Biochemist: A phenylalanine in a loop stands near one edge of this site on a universal stress protein, alongside helices bearing leucines and acidic side chains. The target's sequence is: MQDIRRIVAAVDFHRHTDTVAEYARLVAGKLGAQLTFVSVVESLARSLAATDLSGAVYGGLFPASYLEIDADLLKLARERMQALVEHSRTDLADCAGEVLEGDPADRVVAFAAEQQADLIVLGTHGSRGIEKILLGSVAERVLKRAACPVLVVNPYRGEQGYRITRSPGDAATSV

The starting design, a 70-residue minibinder with two helices, is: MSDSDFDSDESREDKEYRILRKIHRKMRDAIRKFKSESRKKGQKNPTSEDLIKFIKKLMKNYKKVKKEFN

This is the structural model for those sequences.
Amino acid sequence: MQDIRRIVAAVDFHRHTDTVAEYARLVAGKLGAQLTFVSVVESLARSLAATDLSGAVYGGLFPASYLEIDADLLKLARERMQALVEHSRTDLADCAGEVLEGDPADRVVAFAAEQQADLIVLGTHGSRGIEKILLGSVAERVLKRAACPVLVVNPYRGEQGYRITRSPGDAATSV
Amino acid sequence: MSDSDFDSDESREDKEYRILRKIHRKMRDAIRKFKSESRKKGQKNPTSEDLIKFIKKLMKNYKKVKKEFN
């Protein structure tokens, strides 16, 4: 049996972050594992630098303004992360958090590898529509690339999905 | 400008982050779309000027929202 000693939980500070965090703390606590939350702020500066927008640079549109926006969001995300870690430490002493800048799936996969994570925890959806039960593009990309098991938290399907898949007789409408 | 669809008790800081992140994501999506469409032939390709105009509009919206929360 593979030991799970290091857990990386990806959060985006949308309204379902608490549910993802609760599951991550529960699993870490039951297994005696270290928990590190990670959040990724997408970089406009990196995206724009990789785009051929020489006219935009000479027009003076982006240099200070998009660097300021990236820095502003990074500061706010770090404040949210600090609050999450402080709250989580009331129940789980071995808990840390990191805020990274870049592509969410790329950075989550890379961070998990750097931390030698034995499990990644993430949600099914982020800041896009929340009433739809769909695997988000970040979650899909992480699942395809992760070197360790991935636990996907679905706050809408947990109860319903359990009942449907747990009892074949109920799902088949026949005995 | 309120864009919370079900939680009026959301903290001011959480609401500010959520709204600003949404605007930021729209900018990122526009950049991605520009990259993708610039690689295709025979379609109406956005010019860098079109992208710049759209980003300028979003940056104005971002600054307006920041002022609302100050």
């Amino acid at each position: 049996m593979q030991d799970i000693r290091r857990i990386v939980a990806a959060v985006d500070f949308h309204r379902h972050t608490d549910t993802v965090a609760e599951y991550a703390r529960l699993v870490a606590g039951k297994l005696g594992a270290q928990l590190t939350f990670v959040s990724v702020v997408e970089s406009l500066a990196r995206s724009l630098a990789a785009t051929d927008l020489s006219g935009a640079v000479y027009g003076g549109l982006f240099p200070a303004s998009y660097l300021e926006i990236d820095a502003d969001l990074l500061k706010l995300a770090r404040e949210r992360m600090q609050a999450l870690v402080e709250h989580s430490r009331t129940d789980l002493a071995d808990c840390a958090g990191e805020v990274l800048e870049g592509d969410p799936a790329d950075r989550v996969v890379a961070f998990a590898a750097e931390q030698q994570a034995d499990l990644i925890v993430l949600g099914t959806h982020g800041s896009r529509g929340i009433e739809k039960i769909l695997l988000g593009s970040v979650a899909e990309r992480v699942l395809k690339r992760a070197a360790c098991p991935v636990l996907v938290v679905n706050p809408y399907r947990g109860e319903q999905g359990y009942r449907i898949t747990r009892s074949p007789g109920d799902a088949a409408t026949s005995v | 400008m309120s864009d919370s669809d079900f939680d009026s008790d959301e903290s001011r800081e959480d609401k500010e982050y959520r709204i600003l992140r949404k605007i930021h994501r729209k900018m990122r999506d526009a950049i991605r779309k520009f990259k993708s469409e610039s690689r295709k032939k025979g379609q109406k390709n956005p010019t860098s000027e079109d992208l710049i105009k759209f980003i300028k509009k979003l940056m104005k919206n971002y600054k307006k929202v920041k002022k609302e929360f100050n």

Structural biologist: The structures here are models, so every effect on binding is a prediction rather than a measurement. Each variant is compared with the baseline, the best design up to that point.

Biochemist: What does H24K do? In the binder's first helix, His24 hydrogen-bonds to the target's Asp70 and Glu42 backbone, and lies against Leu44 and Leu73.

Structural biologist: It is predicted to diminish binding. Lysine keeps the backbone bond and both leucines, adds Ile69 and forms a salt bridge with Asp70, but the pose shifts. A compact ring may fit here better than a flexible chain.

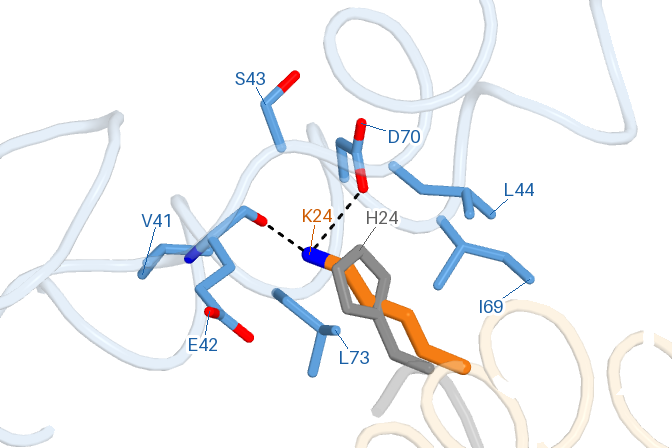
H24K near target Glu42, Leu44, Asp70 and Leu73, with the old side chain gray, the new one orange and target residues blue. Only one of the repeated predictions is pictured each time, with dashes for its possible hydrogen bonds; the text counts only contacts that most of the models share.

Biochemist: And K35R? Farther along that helix, Lys35 touches the target's Ala50 and Thr51 and hydrogen-bonds to the Ser47 backbone.

Structural biologist: Predicted binding stays about level. Arginine retains only Thr51, suggesting that the backbone bond is dispensable.

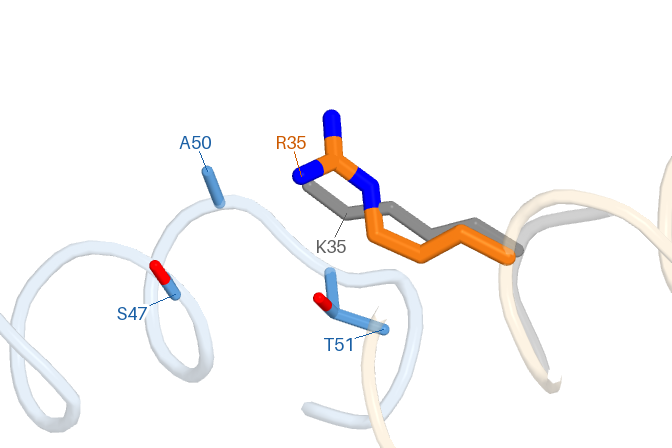
K35R beside target Ser47, Ala50 and Thr51.

Biochemist: In the second helix, Ile52 rests on the target's Ala56, Leu61 and Phe62. What about I52V?

Structural biologist: Little change in binding is expected. Valine loses Phe62 but holds the other two, so a smaller hydrophobic side chain seems sufficient.

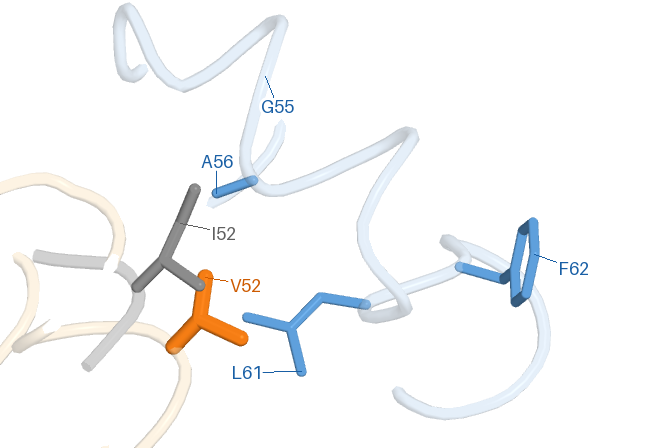
I52V with target Ala56, Leu61 and Phe62.

Biochemist: F34H alters a first-helix ring that lies against Thr51 and Leu53 in a target loop.

Structural biologist: The predicted effect is about neutral. Histidine keeps Leu53 and exchanges the Thr51 contact for a hydrogen bond to Asp52, perhaps an even trade.

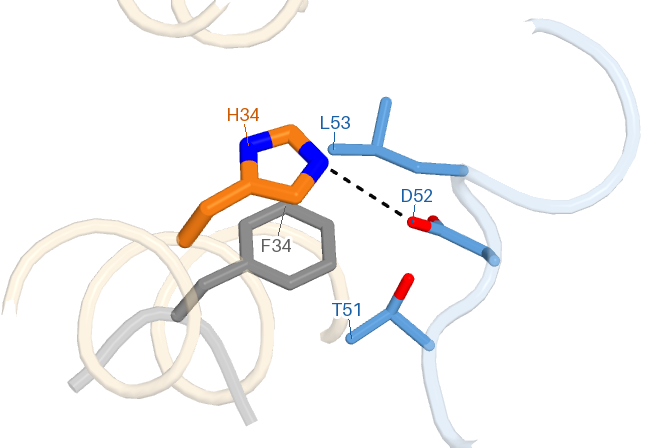
F34H next to target Thr51, Asp52 and Leu53.

Biochemist: How does R28L fare? Arg28, in the first helix, leans on the target's Glu42 and forms a salt bridge with it.

Structural biologist: This substitution is predicted to boost binding, and it enters the baseline. Leucine gives up the bridge but still touches Glu42 and now meets Leu44. Covering that hydrophobic side chain probably repays more than an ion pair that competes with water.

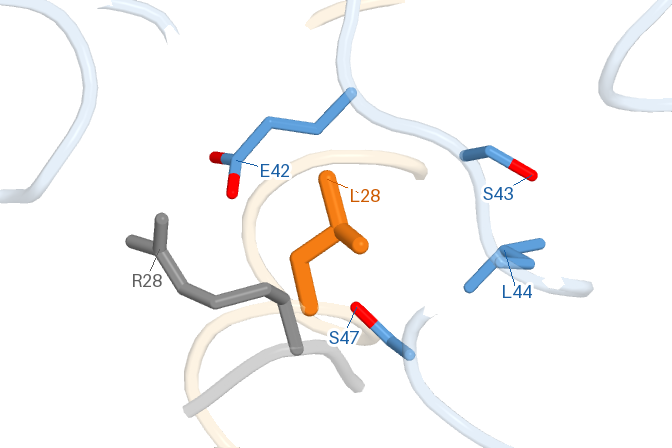
R28L with target Glu42, Leu44 and Ser47.

Biochemist: K56E reverses a charge in the second helix, where Lys56 now rests against the target's Gly60.

Structural biologist: Binding is predicted to be much the same. Glutamate only grazes Leu61. Neither side chain has a charged partner, which may explain the tolerance.

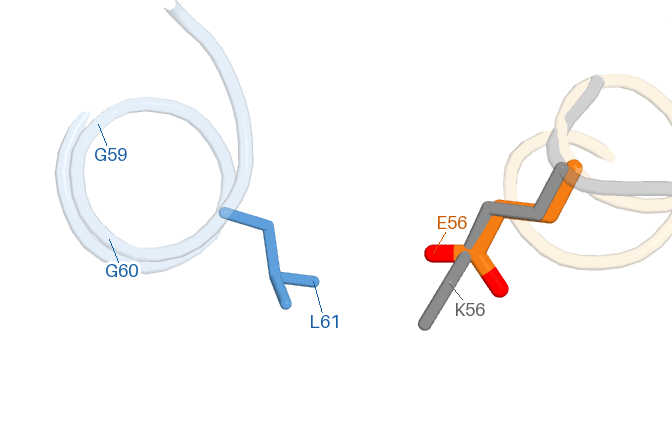
K56E near target Gly59, Gly60 and Leu61.

Biochemist: What of R21K? In this baseline, first-helix Arg21 contacts Asp12 in a target loop and makes a salt bridge to it.

Structural biologist: The models predict diminished binding. Lysine is left with a hydrogen bond to the Asp12 backbone. It may bring a charge that is costly to shield from water without pairing that charge well.

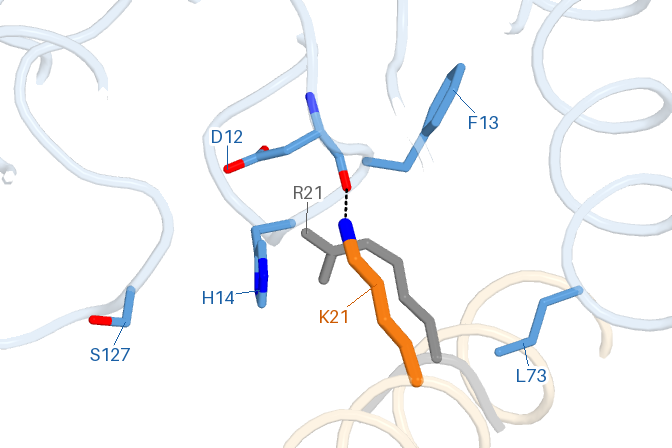
R21K beside target Asp12, Phe13 and His14.

Biochemist: Tyr62, in the second helix, lies on the target's Ile69 and hydrogen-bonds to Asp72. What happens with Y62L?

Structural biologist: It is predicted to diminish binding sharply. Leucine keeps Ile69 but cannot make the hydrogen bond. The pose shifts, and despite some new contacts, binder Tyr17, Phe34 and Met59 each lose a partner. Tyrosine's ring and hydroxyl probably help seat the whole binder.

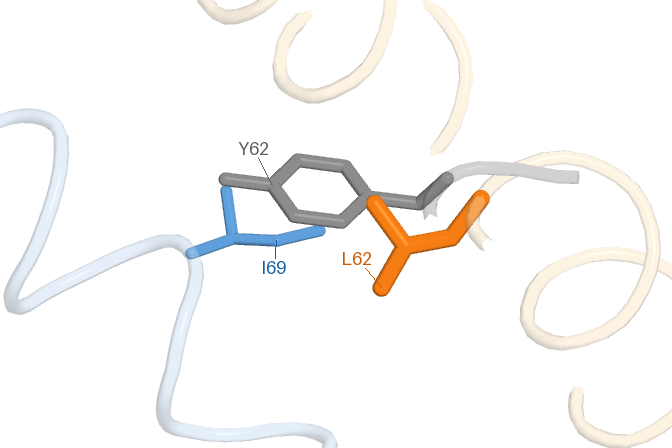
Y62L at target Ile69, with the old binder laid onto the new pose.

Biochemist: And L20V? Leu20, in the first helix, only brushes the target's Leu73 and Leu76.

Structural biologist: There is no appreciable change in predicted binding. Valine settles against Leu76, while binder Met59 loses target Ile69. Either hydrophobic side chain appears adequate here.

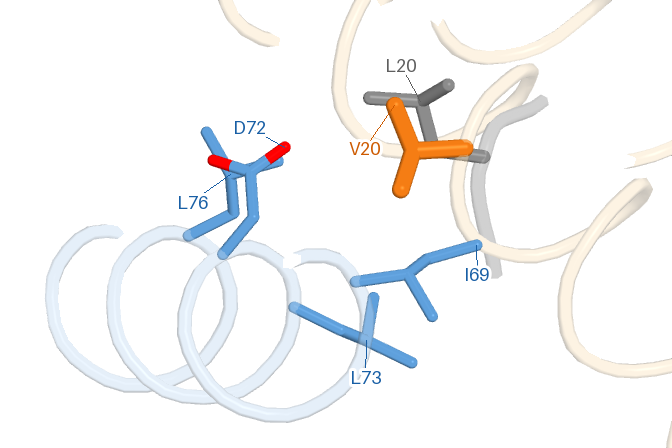
L20V near target Asp72, Leu73 and Leu76.

Biochemist: R21L also replaces Arg21, with its contact and salt bridge to the target's Asp12.

Structural biologist: A boost in binding is predicted, so the baseline now carries both R28L and this leucine. It makes only light contact with Asp12, His14 and Leu73. Elsewhere, binder Asp29 gains a salt bridge to target Arg128, and binder Tyr62 presses on target Asp72. Given the lysine result, removing a charge near the target's Leu73 may be what helps, though such faint contacts leave the reason uncertain.

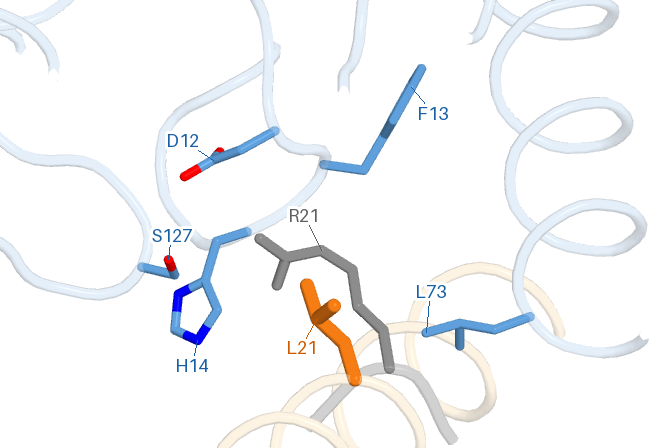
R21L among target Asp12, Phe13, His14 and Leu73.

Biochemist: What about I52T? Ile52 now sits against the target's Ala56 and Gly59.

Structural biologist: That one is predicted to diminish binding. Threonine touches Gly60 instead, and binder Lys56 loses a hydrogen bond to the target's Gly59 backbone. The similarly sized valine is tolerated in an earlier baseline, so polarity is the likelier problem.

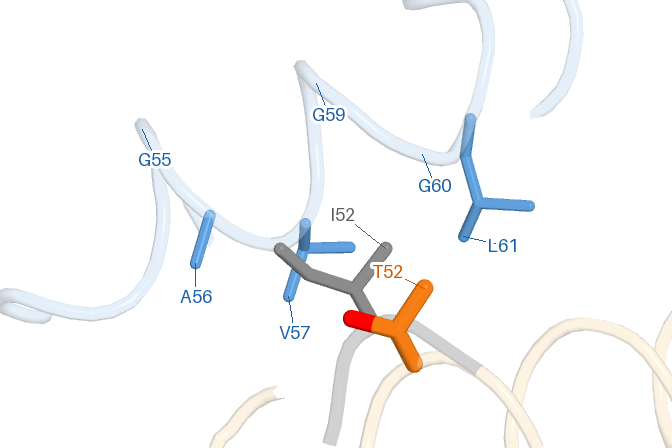
I52T with target Ala56, Gly59 and Gly60.

Biochemist: S8P falls in the binder's N-terminal loop, where Ser8 has no consistent contact with the target.

Structural biologist: Predicted binding hardly moves. Proline finds no lasting partner either, so stiffening this spot seems to matter little.

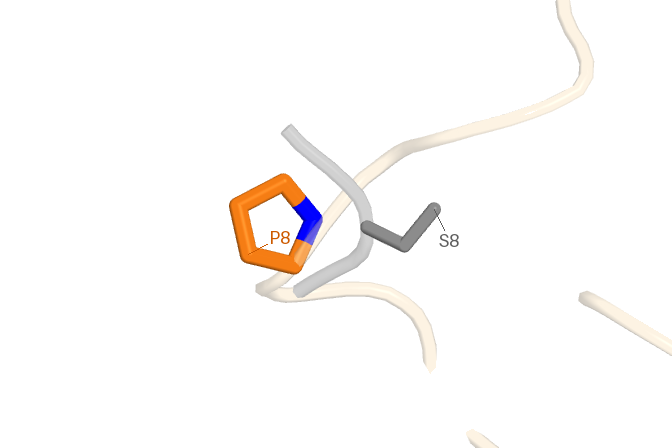
S8P, with no target residue close enough to be drawn.

Biochemist: And D3E? Asp3, in the same loop, also lacks a regular partner.

Structural biologist: Binding is expected to hold steady. Glutamate keeps the charge and forms no stable contact. Elsewhere, binder Arg25 gains a salt bridge to target Asp12 while binder Asp29 loses its bridge to target Arg128.

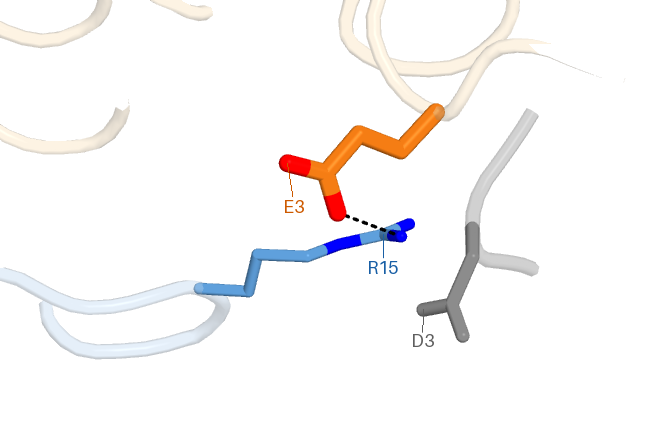
D3E and target Arg15, with the old binder laid onto the new pose.

Biochemist: S38Q lengthens Ser38, late in the first helix, which has no persistent contact with the target.

Structural biologist: The prediction is essentially unchanged binding. Glutamine just reaches the target's Thr51 and Asp52, probably too lightly to count.

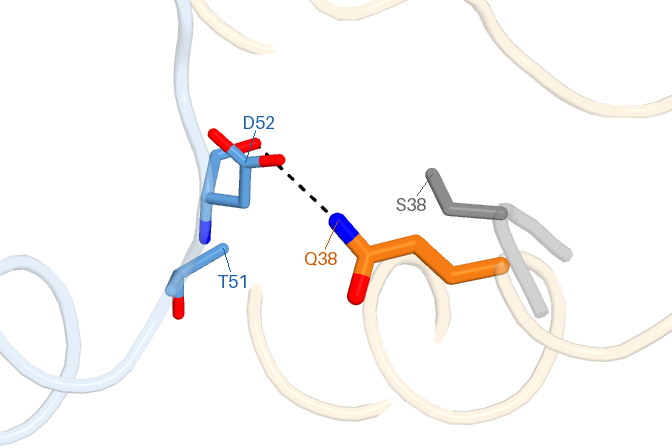
S38Q near target Thr51 and Asp52.

Biochemist: What does I55L do? Ile55, in the second helix, nestles against the target's Leu61.

Structural biologist: Binding is predicted to diminish. Leucine meets Tyr66 instead, while binder Met59 also loses target Leu61 and binder Ile52 loses target Gly59. The first helix gains some contacts, but the altered branching seems to unsettle packing against this target loop.

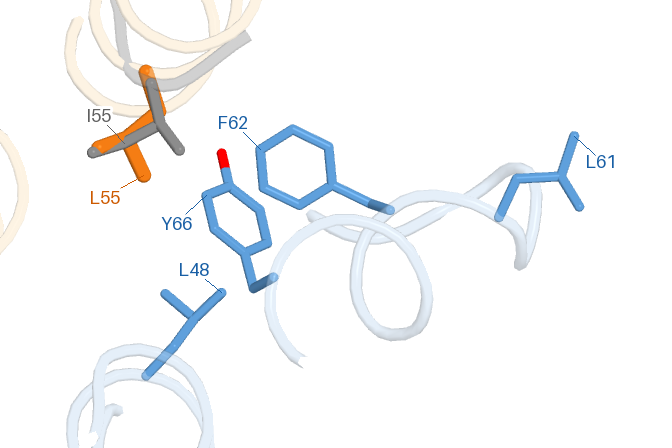
I55L among target Leu48, Leu61, Phe62 and Tyr66.

Biochemist: D7Y puts a ring in the N-terminal loop, where Asp7 makes no dependable contact with the target.

Structural biologist: Predicted binding remains about the same, and tyrosine gains no firm contact. The bridge from binder Asp29 to target Arg128 disappears here too, which suggests it is not essential.

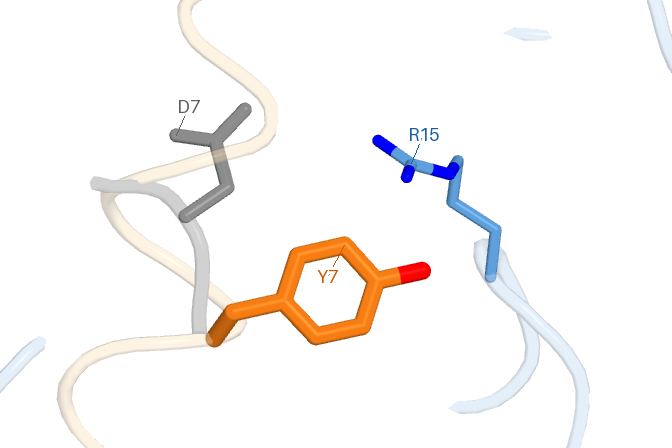
D7Y and target Arg15, with the old binder laid onto the new pose.

Biochemist: And M59L? From the second helix, Met59 reaches the target's Leu61, Ser65, Tyr66 and Ile69.

Structural biologist: This variant is predicted to diminish binding, so the baseline stands. Leucine retains only Ile69. Methionine's longer, unbranched chain probably spans a surface that leucine cannot.

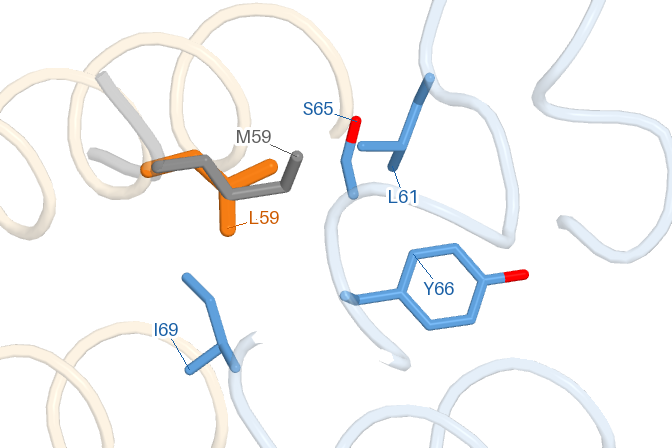
M59L with target Leu61, Ser65, Tyr66 and Ile69.

Biochemist: Which design comes out best overall?

Structural biologist: R21L+R28L, which has a confidently modeled interface and is predicted to bind far better than the starting design. Its sequence is: MSDSDFDSDESREDKEYRILLKIHRKMLDAIRKFKSESRKKGQKNPTSEDLIKFIKKLMKNYKKVKKEFN

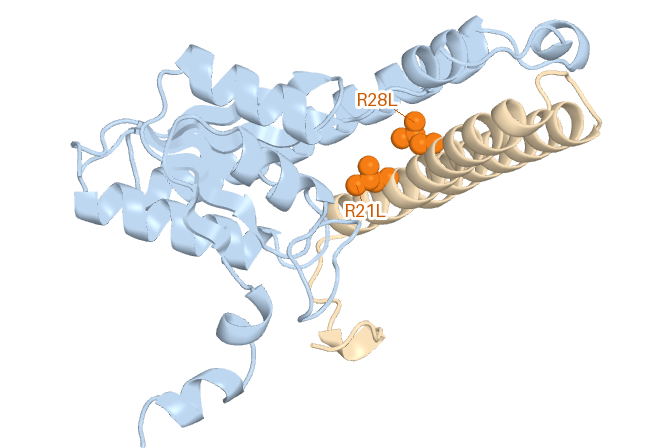
The final complex, with the target pale blue, the binder pale orange and the side chains that differ from the start shown as orange spheres.

Biochemist: So what does this target want from a binder?

Structural biologist: The predictions favor hydrophobic packing, with a few well-placed polar groups. On the binder's first helix, they prefer leucine to arginine at position 28, against target Glu42 and Leu44, and at position 21, near target Asp12. They prefer histidine to lysine at 24, where it hydrogen-bonds to target Asp70. Binder Tyr17 covers target Phe13, Leu73 and Leu76, and binder Ile31 meets target Leu48, though neither is varied here.

On the second helix, they favor a nonpolar side chain at 52, isoleucine at 55 against target Leu61, and methionine at 59 reaching across to target Ile69. Binder Tyr62, lying on target Ile69 and bonded to Asp72, is the residue whose replacement carries the largest predicted cost.

The substitutions to avoid are lysine at 21 or 24, threonine at 52, and leucine at 55, 59 or 62, so hydrophobicity alone is not enough without the appropriate shape. Those tried in the N-terminal loop and at 20, 34, 35, 38 and 56 make little predicted difference. A salt bridge is no guarantee of improvement either, since both favored substitutions remove one.